User: A histidine sits amid the helices of the site I am studying, on a core-binding (CB) domain-containing protein from Microbacterium.

The target is: MTTKQPAGQGGGGEKQQRRSRSRQPGSIQAYDTDAGKRWRFQIYVLKDPEYPEMGSRRLTRSGFTSTDEANDALQEALKQRKQNEKFGNKVPAVGTYADEWAAGLKLAASTITGYKKIIRNHIRPQLGAIRLDKLTATRIARHYRDLEDHGRNDEYGKGQPLSANSVHKVHVVLGAILDAGT

The starting nanobody is: QVQLQESGGGLVQAGGSLRVSCAASGRLFGLYTVAWFRQAPGKEREFLAAMNILERTKYGDSVRGRFTISRDYAKNSVDLQLDGLRPEDTAVYYCAAVFTYFPPAREEDYTYWGQGTQVTVSS

Structure prediction before any mutation:
Amino acid sequence: MTTKQPAGQGGGGEKQQRRSRSRQPGSIQAYDTDAGKRWRFQIYVLKDPEYPEMGSRRLTRSGFTSTDEANDALQEALKQRKQNEKFGNKVPAVGTYADEWAAGLKLAASTITGYKKIIRNHIRPQLGAIRLDKLTATRIARHYRDLEDHGRNDEYGKGQPLSANSVHKVHVVLGAILDAGT
Amino acid sequence: QVQLQESGGGLVQAGGSLRVSCAASGRLFGLYTVAWFRQAPGKEREFLAAMNILERTKYGDSVRGRFTISRDYAKNSVDLQLDGLRPEDTAVYYCAAVFTYFPPAREEDYTYWGQGTQVTVSS
Repeated sequence: MTTKQPAGQGGGGEKQQRRSRSRQPGSIQAYDTDAGKRWRFQIYVLKDPEYPEMGSRRLTRSGFTSTDEANDALQEALKQRKQNEKFGNKVPAVGTYADEWAAGLKLAASTITGYKKIIRNHIRPQLGAIRLDKLTATRIARHYRDLEDHGRNDEYGKGQPLSANSVHKVHVVLGAILDAGT
Repeated sequence: QVQLQESGGGLVQAGGSLRVSCAASGRLFGLYTVAWFRQAPGKEREFLAAMNILERTKYGDSVRGRFTISRDYAKNSVDLQLDGLRPEDTAVYYCAAVFTYFPPAREEDYTYWGQGTQVTVSS
């Protein structure tokens, strides 16, 4: 498999890239210049990561002198695109992001239910309206101190301190939401 | 992922002081519990100090009162001030991090490790 994307292994001088030009950006294509064969790739990226509704554009990189050089650049561009899409869309509030994260979990049902309870009771009320990119460690630390002081949000424990173990669970869930500690 | 880089090691005379720093990449480093360990040749790693997101600390018994862990928010670093140094403090000093609320003291509790910085205390 390192065997299966054989543009560089595609023998025969055939224009294998022509068949792959069916608008599948992310493949490496060869082209000829006066100075010899060159390579390029195209990927789709958001026009504006903060406003994904504005759509996508093609990002073209060209002039590579080998398929290895082109592939290295392609992998870096794909990595950057993934990072931008993860954090460069119109940045949601923490609460909205947390709910979408929980909806996508593939875990035991009781685990997901527990995480959703933590989000509803201990993340959304004080952090939920904060934009994800504006959430800081200082603000989170303040929230944890508040939870320890009076942060129970159930009918019987409202206004009573959360146990350290409960705040630890909040910390674990929040870290998973923020893609930290993985 | 967290990448940790220690700095500030060096040679110091007994009785002297040194400050080692643990800097990290990433805006979420402040969420981590950060610890300092050290390892002298032929010995196991020894826990020195840890600090969590709330700046709650834990110190190893052998260094209590002499070493102080602190967080520098401007530099996004966790520092260890080493005072009253003795030749037996000679070791490689390691920064470690783990995503937990409680500051653990065992080396196996920590996920990310720096490469270490040498501290040498001459008699």

How does it sit?

Model: Its CDR loops gather around target His171 and the neighboring helical surface. Every structure and effect here is computed by prediction, with no laboratory measurement. Numbering is sequential rather than by an antibody scheme, and all residues numbered above 123 are the target's. Each variant is compared with the parent, the best design so far.

User: My colleague thinks Y32L binds more poorly than the parent. Is that true?

Model: Yes, it is predicted to bind far more poorly. Tyr32 in CDR1 only grazes target Ala180 and Gly181, and leucine makes no lasting contact. So small a loss hardly explains the drop; the ring may support the loop's shape.

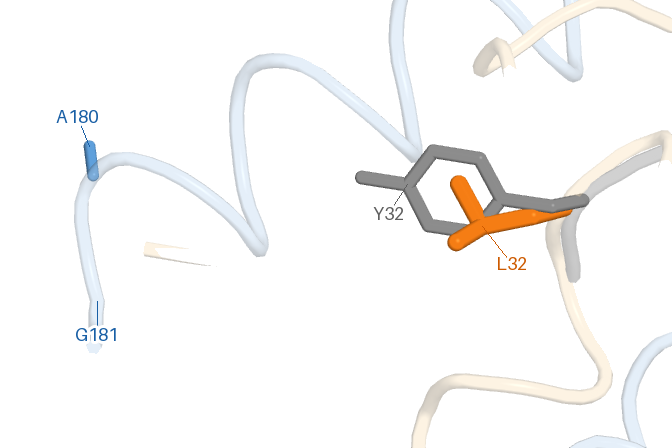
Y32L near target Ala180 and Gly181, with the old side chain gray, the new one orange and the target blue. The close-ups each come from a single predicted structure, whose polar contacts are dashed; a bond that most other predictions lack is treated as absent in the text.

User: Does L54E/P103V weaken or strengthen the grip?

Model: It greatly weakens the predicted grip, leaving no reliable pose. Leu54 in CDR2 lies against target Ala141, Tyr144 and Arg145, while Pro103 in CDR3 has no stable contact. A charge may suit that patch poorly, but either mutation could be responsible.

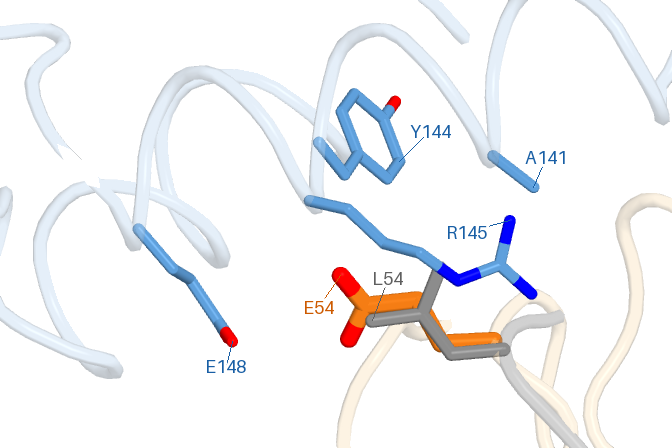
L54E overlaid on the parent's pose, with target Ala141, Tyr144, Arg145 and Glu148.

User: Is binding preserved, improved or reduced following L54N?

Model: Reduced, in the prediction. Asparagine keeps target Ala141 and hydrogen-bonds to Arg145, but loses Tyr144. The polar bond apparently fails to repay leucine's nonpolar packing.

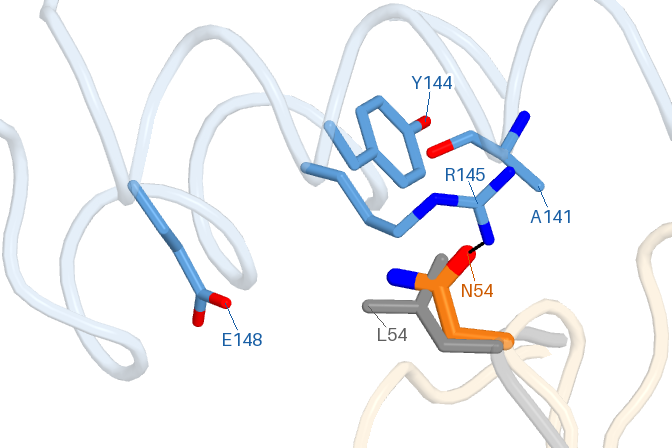
L54N beside target Ala141, Tyr144, Arg145 and Glu148.

User: Tighter or looser after T100S/F102Y?

Model: Looser, as modelled. In CDR3, serine brushes target His168 and His171 just as threonine does. Phe102 rests on Ala164, Asn165 and His168, and tyrosine adds hydrogen bonding to Asn165. Burying a hydroxyl costs it its water, which might offset that gain, but the mutations cannot be separated.

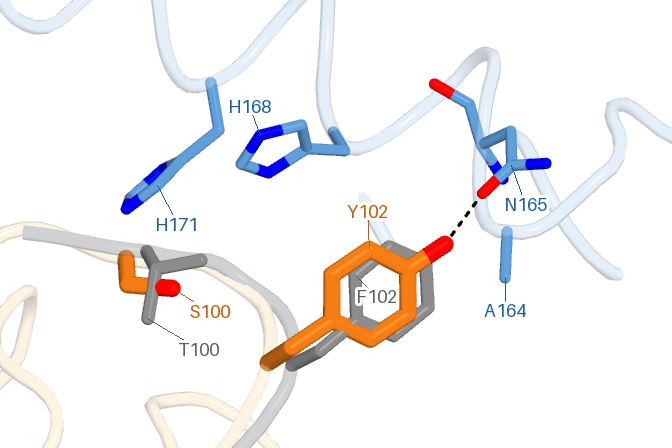
T100S/F102Y with target Ala164, Asn165, His168 and His171.

User: Claim: Y101F/Y112R and the parent bind about equally. True or false?

Model: False; the variant is predicted to bind worse. Phenylalanine keeps Tyr101's packing on target Tyr144, Val167, His168 and His171, but lacks the hydroxyl that bonds to Glu148. Arg112 hydrogen-bonds to the backbone of Thr182, which Tyr112 only skims. The missing Glu148 bond is a plausible cause, though not an isolated one.

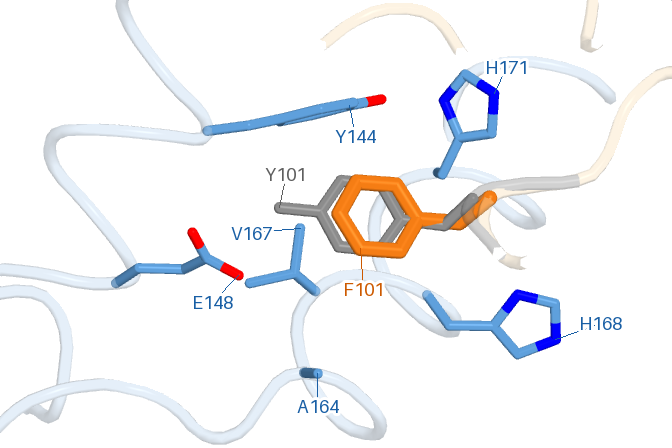
Y101F among target Tyr144, Glu148, Val167, His168 and His171.

User: My colleague expects R56Y to bind more poorly than the parent. Do you agree?

Model: Yes, predicted binding falls sharply, and no dependable pose emerges. Arg56 in CDR2 forms a salt bridge with target Glu148. Neutral tyrosine cannot replace it, which suggests that this charge pair anchors the loop.

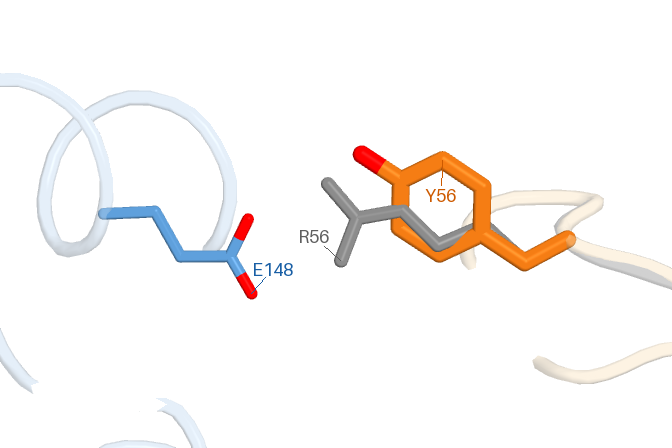
R56Y superimposed on the parent's pose near target Glu148.

User: Does L54E/K58E loosen or strengthen the hold?

Model: It strengthens the predicted hold and becomes the parent. Glu54 keeps only target Tyr144 from leucine's contacts and sits near the like charge of Glu148. CDR2 position 58 has no steady contact with either side chain. Binder Arg27, Leu31 and Tyr32 gain packing on Asp133, His171 and Ala180 respectively, while Tyr101 loses Tyr144. Local contacts do not explain the gain; K58E may act indirectly.

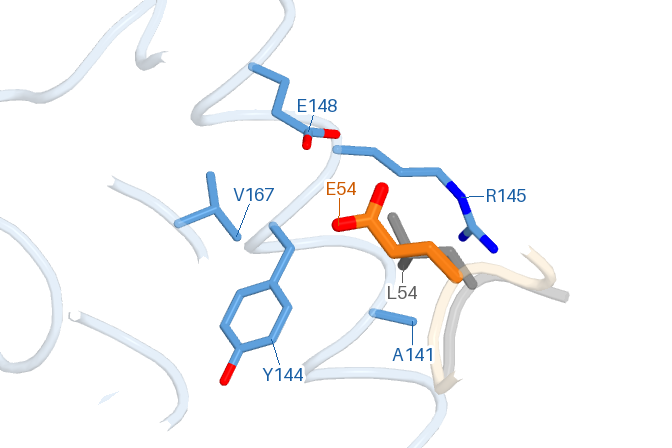
L54E with target Ala141, Tyr144, Arg145, Glu148 and Val167.

User: Is binding kept, improved or reduced by E54M?

Model: Kept, by prediction, so Glu54 stays. Methionine covers target Ala141, Tyr144 and Arg145 and removes the like charge. Binder Tyr101 regains Tyr144, but Leu31 loses its packing on His171. Glutamate itself therefore seems unnecessary here.

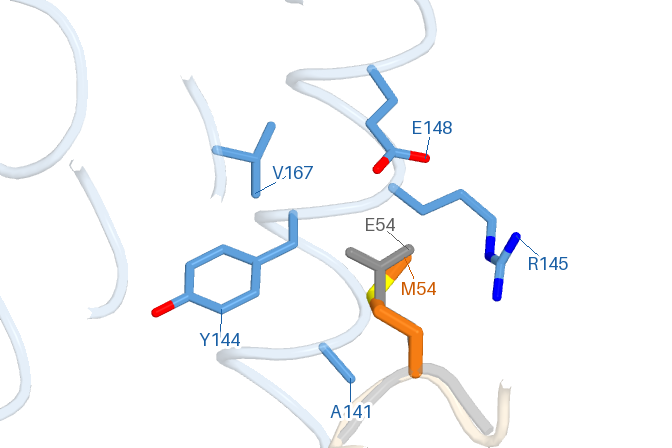
E54M against target Ala141, Tyr144, Arg145 and Glu148.

User: Tighter or looser with P103V alone?

Model: Tighter in the model, making this the parent. Neither residue holds a target contact, but binder Tyr101 recovers Tyr144 and gains a backbone hydrogen bond with His168, and Glu54 reaches Ala141. Arg27 and Tyr32 give up some contacts. Removing proline's constraint may let CDR3 settle better. This design differs from the L54E/P103V variant only by K58E, so that mutation matters greatly in this setting.

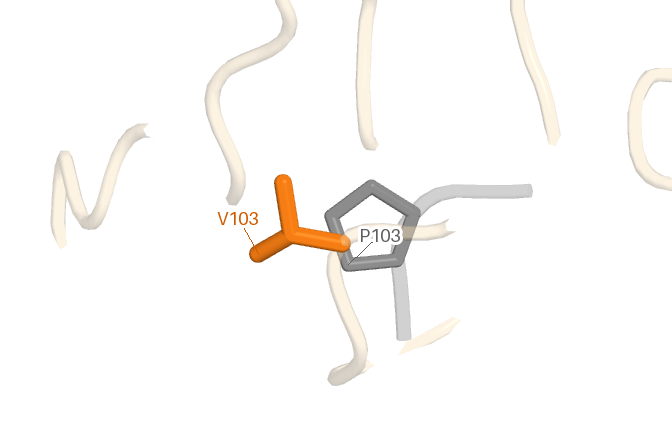
P103V, with no target residue close enough to draw.

User: True or false: L31Y binds about as well as the parent?

Model: False; it is predicted to bind far worse, with no trustworthy pose. Leu31 in CDR1 nestles against target Ala137, Ile140 and His171, and its backbone hydrogen-bonds to His171. A rigid aromatic ring is probably too bulky there.

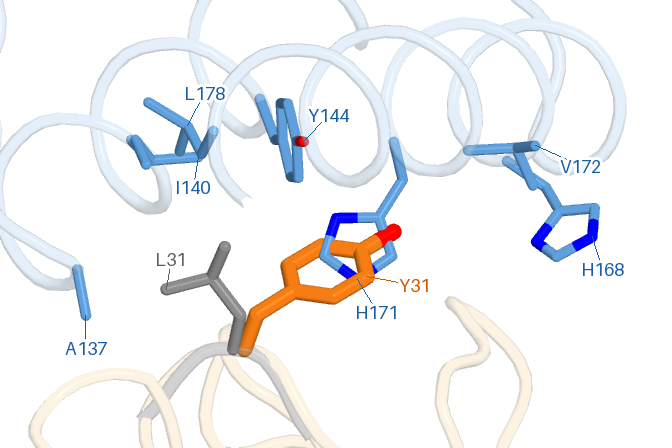
L31Y placed on the parent's pose, near target Ala137, Ile140, His171 and Leu178.

User: Is my colleague correct that L31D/Y101L binds more poorly?

Model: Yes, far more poorly in the prediction, which finds no convincing pose. Aspartate brings a charge to Leu31's largely nonpolar niche. Leucine removes Tyr101's broad ring, which spans target Tyr144 to His171, and the hydroxyl for Glu148. Either could suffice.

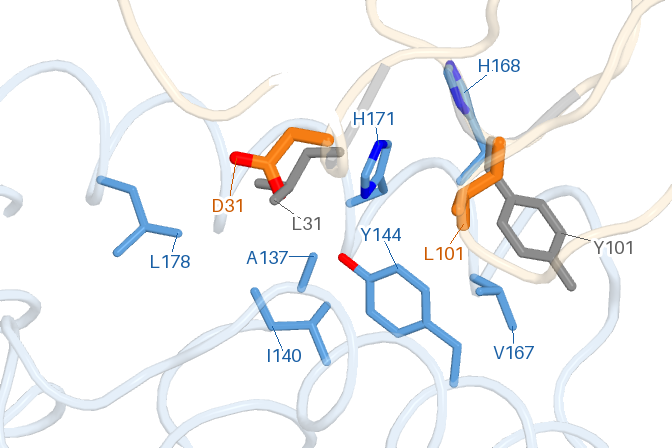
L31D/Y101L overlaid on the parent's pose, with target Ile140, Tyr144, His168 and His171.

User: Does L31M/E54V weaken or strengthen binding?

Model: It strengthens predicted binding, and both mutations carry forward. Met31 gives up target Ala137 but reaches Leu174 and Leu178, keeping Ile140, His171 and the backbone bond. Val54 trades glutamate's bond to the Arg145 backbone for packing on Arg145, retains Ala141 and Tyr144, and removes the charge near Glu148. Binder Tyr101 also packs against Glu148 now. Both look like better nonpolar fits, though their shares are unknown.

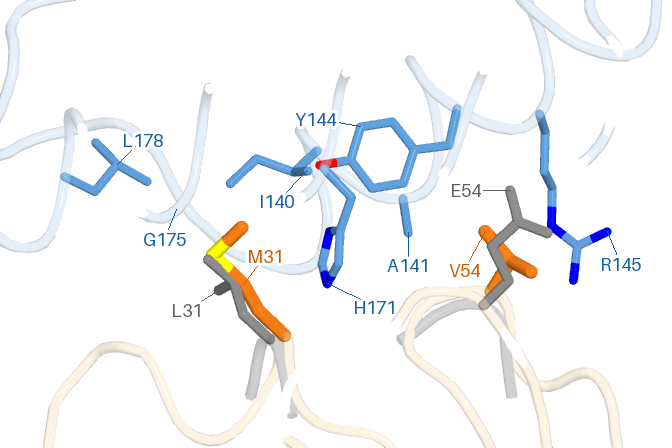
L31M/E54V with target Ile140, Ala141, Tyr144, Arg145, His171 and Leu178.

User: Does E108S preserve, improve or reduce binding?

Model: It preserves computed binding, and the parent stays. Neither side chain at this CDR3 position engages the target, so the charge seems dispensable.

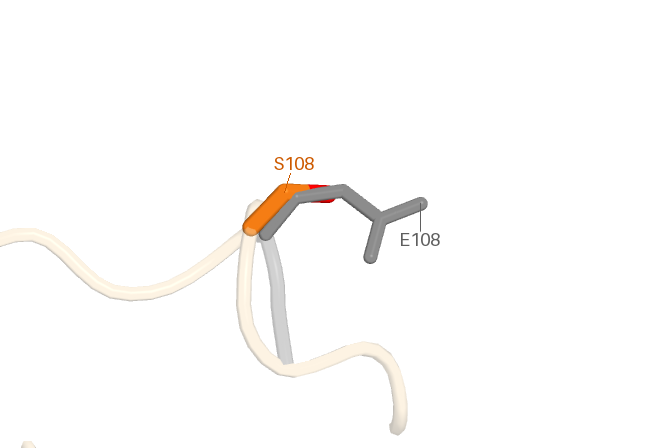
E108S, with no target residue within drawing range.

User: Tighter or looser after V54E/E58K?

Model: Much looser, as predicted, with no settled pose. Valine's packing on target Ala141, Tyr144 and Arg145 gives way to an acid near Glu148, while Glu58 has no direct contact to lose. As before, Glu54 fares badly alongside Lys58 although it is tolerated with Glu58, for reasons the contacts do not reveal.

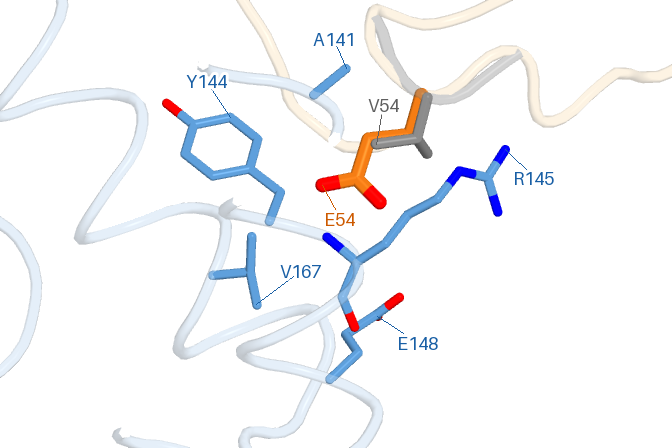
V54E laid over the parent's pose, by target Ala141, Tyr144, Arg145 and Glu148.

User: Claim: F99Q/F102L matches the parent. True or false?

Model: False; modelled binding is worse. Phe99 in CDR3 lies on target His171 and Gly175, which glutamine merely grazes. Leu102 keeps His168 but loses Ala164 and Asn165. Binder Ile53 also loses His171, while Arg27 and Leu28 gain contacts. Flat rings probably cover this shallow helix face better, though neither is tested alone.

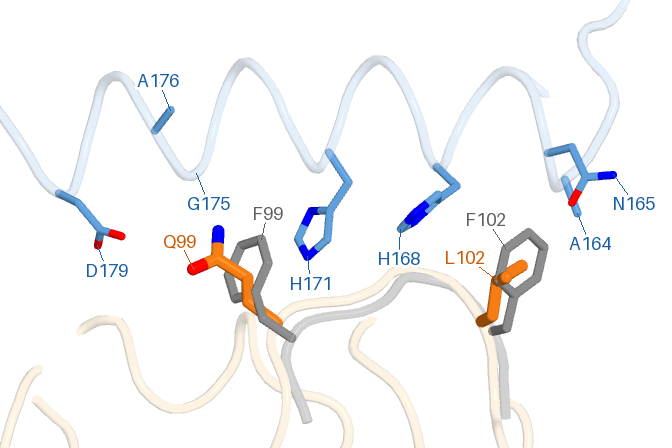
F99Q/F102L along target Ala164, Asn165, His168, His171 and Gly175.

User: My colleague thinks M31L/T100R is a poorer binder than the parent. Is it?

Model: Yes, a far poorer one by prediction. Leucine regains target Ala137 but loses methionine's packing on His171, Leu174 and Leu178. Arg100, like threonine, only skims His168 and His171, and binder Tyr101 loses its backbone bond with His168. Leucine serves in earlier parents, so arginine may contribute by disturbing CDR3.

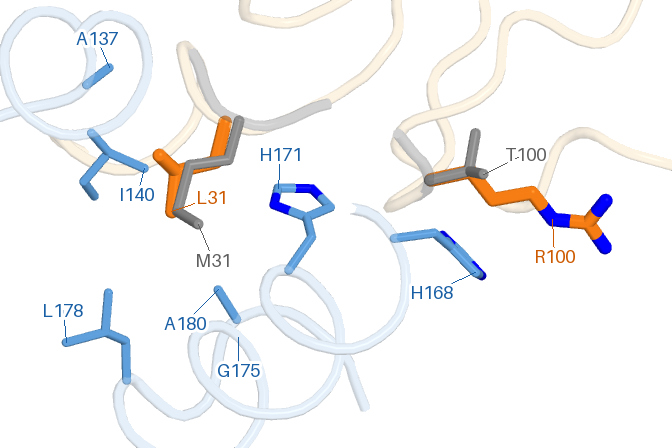
M31L/T100R with target Ala137, Ile140, His168, His171 and Leu178.

User: Does P104A/R106S weaken or strengthen the grip?

Model: Neither; the predicted grip is essentially unchanged, and the parent remains. These CDR3 positions make no lasting contact before or after, which fits their tolerance.

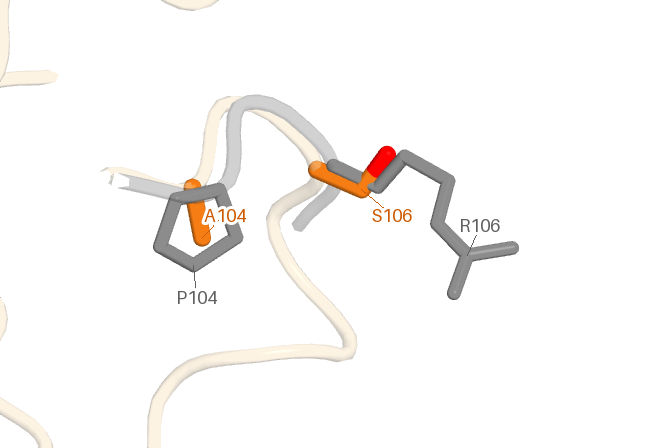
P104A/R106S, with no target residue near enough to show.

User: Is binding preserved, improved or reduced following R56Q/T100A?

Model: Reduced, according to the model. Glutamine only brushes target Glu148, where arginine forms a salt bridge. Alanine keeps threonine's faint contact with His168 and His171. The lost charge pair is the likelier cause, in line with R56Y, though Thr100 may matter too.

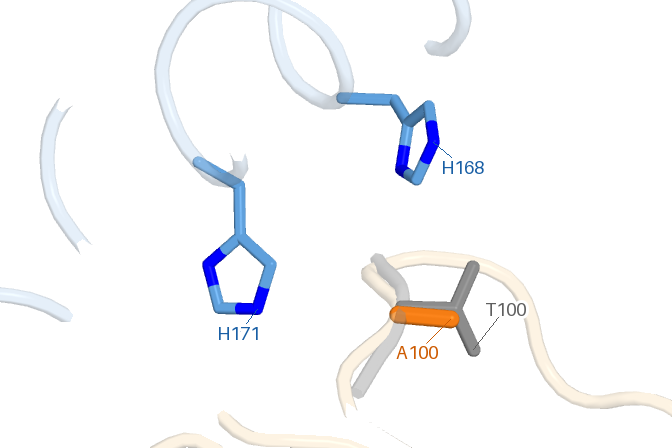
T100A beside target His168 and His171.

User: Which design is best overall?

Model: The one carrying L31M/L54V/K58E/P103V relative to the start. It is predicted to bind far better, with a confidently modelled interface.

Its sequence is: QVQLQESGGGLVQAGGSLRVSCAASGRLFGMYTVAWFRQAPGKEREFLAAMNIVERTEYGDSVRGRFTISRDYAKNSVDLQLDGLRPEDTAVYYCAAVFTYFVPAREEDYTYWGQGTQVTVSS

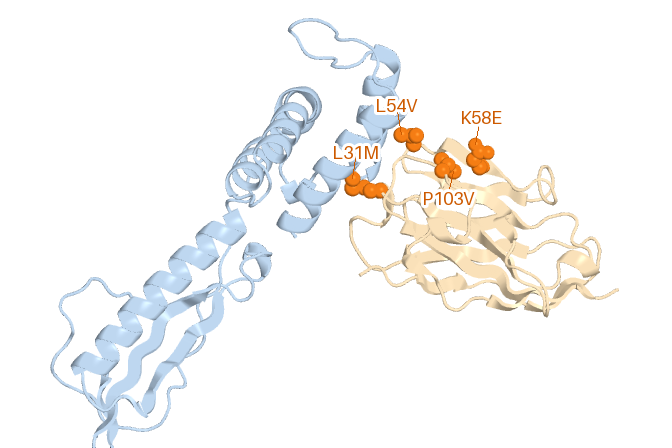
The final complex, with the target pale blue, the binder pale orange and side chains that differ from the start as orange spheres.

User: What does this target want from a binder?

Model: The predictions favor nonpolar coverage of its helices, with polar anchors on Glu148. Binder position 31 suits a flexible hydrophobic chain, with methionine reaching target Ile140, His171, Leu174 and Leu178. Ile53, never varied, and a nonpolar residue such as Val54 cover the patch around Ala141 and Tyr144. The rings of Phe99, Tyr101 and Phe102 line the helix from Ala164 to Gly175, while Arg56's positive charge and Tyr101's hydroxyl engage Glu148.

Away from direct contact, the predictions favor Glu58 and Val103, along with keeping Tyr32, and they tolerate changes at 104, 106 and 108. They argue against an aromatic ring at 31, a neutral residue at 56, asparagine at 54, and Glu54 paired with Lys58. Charge at 31 and replacements at 99 through 102 also call for caution, although that evidence comes only from paired mutations.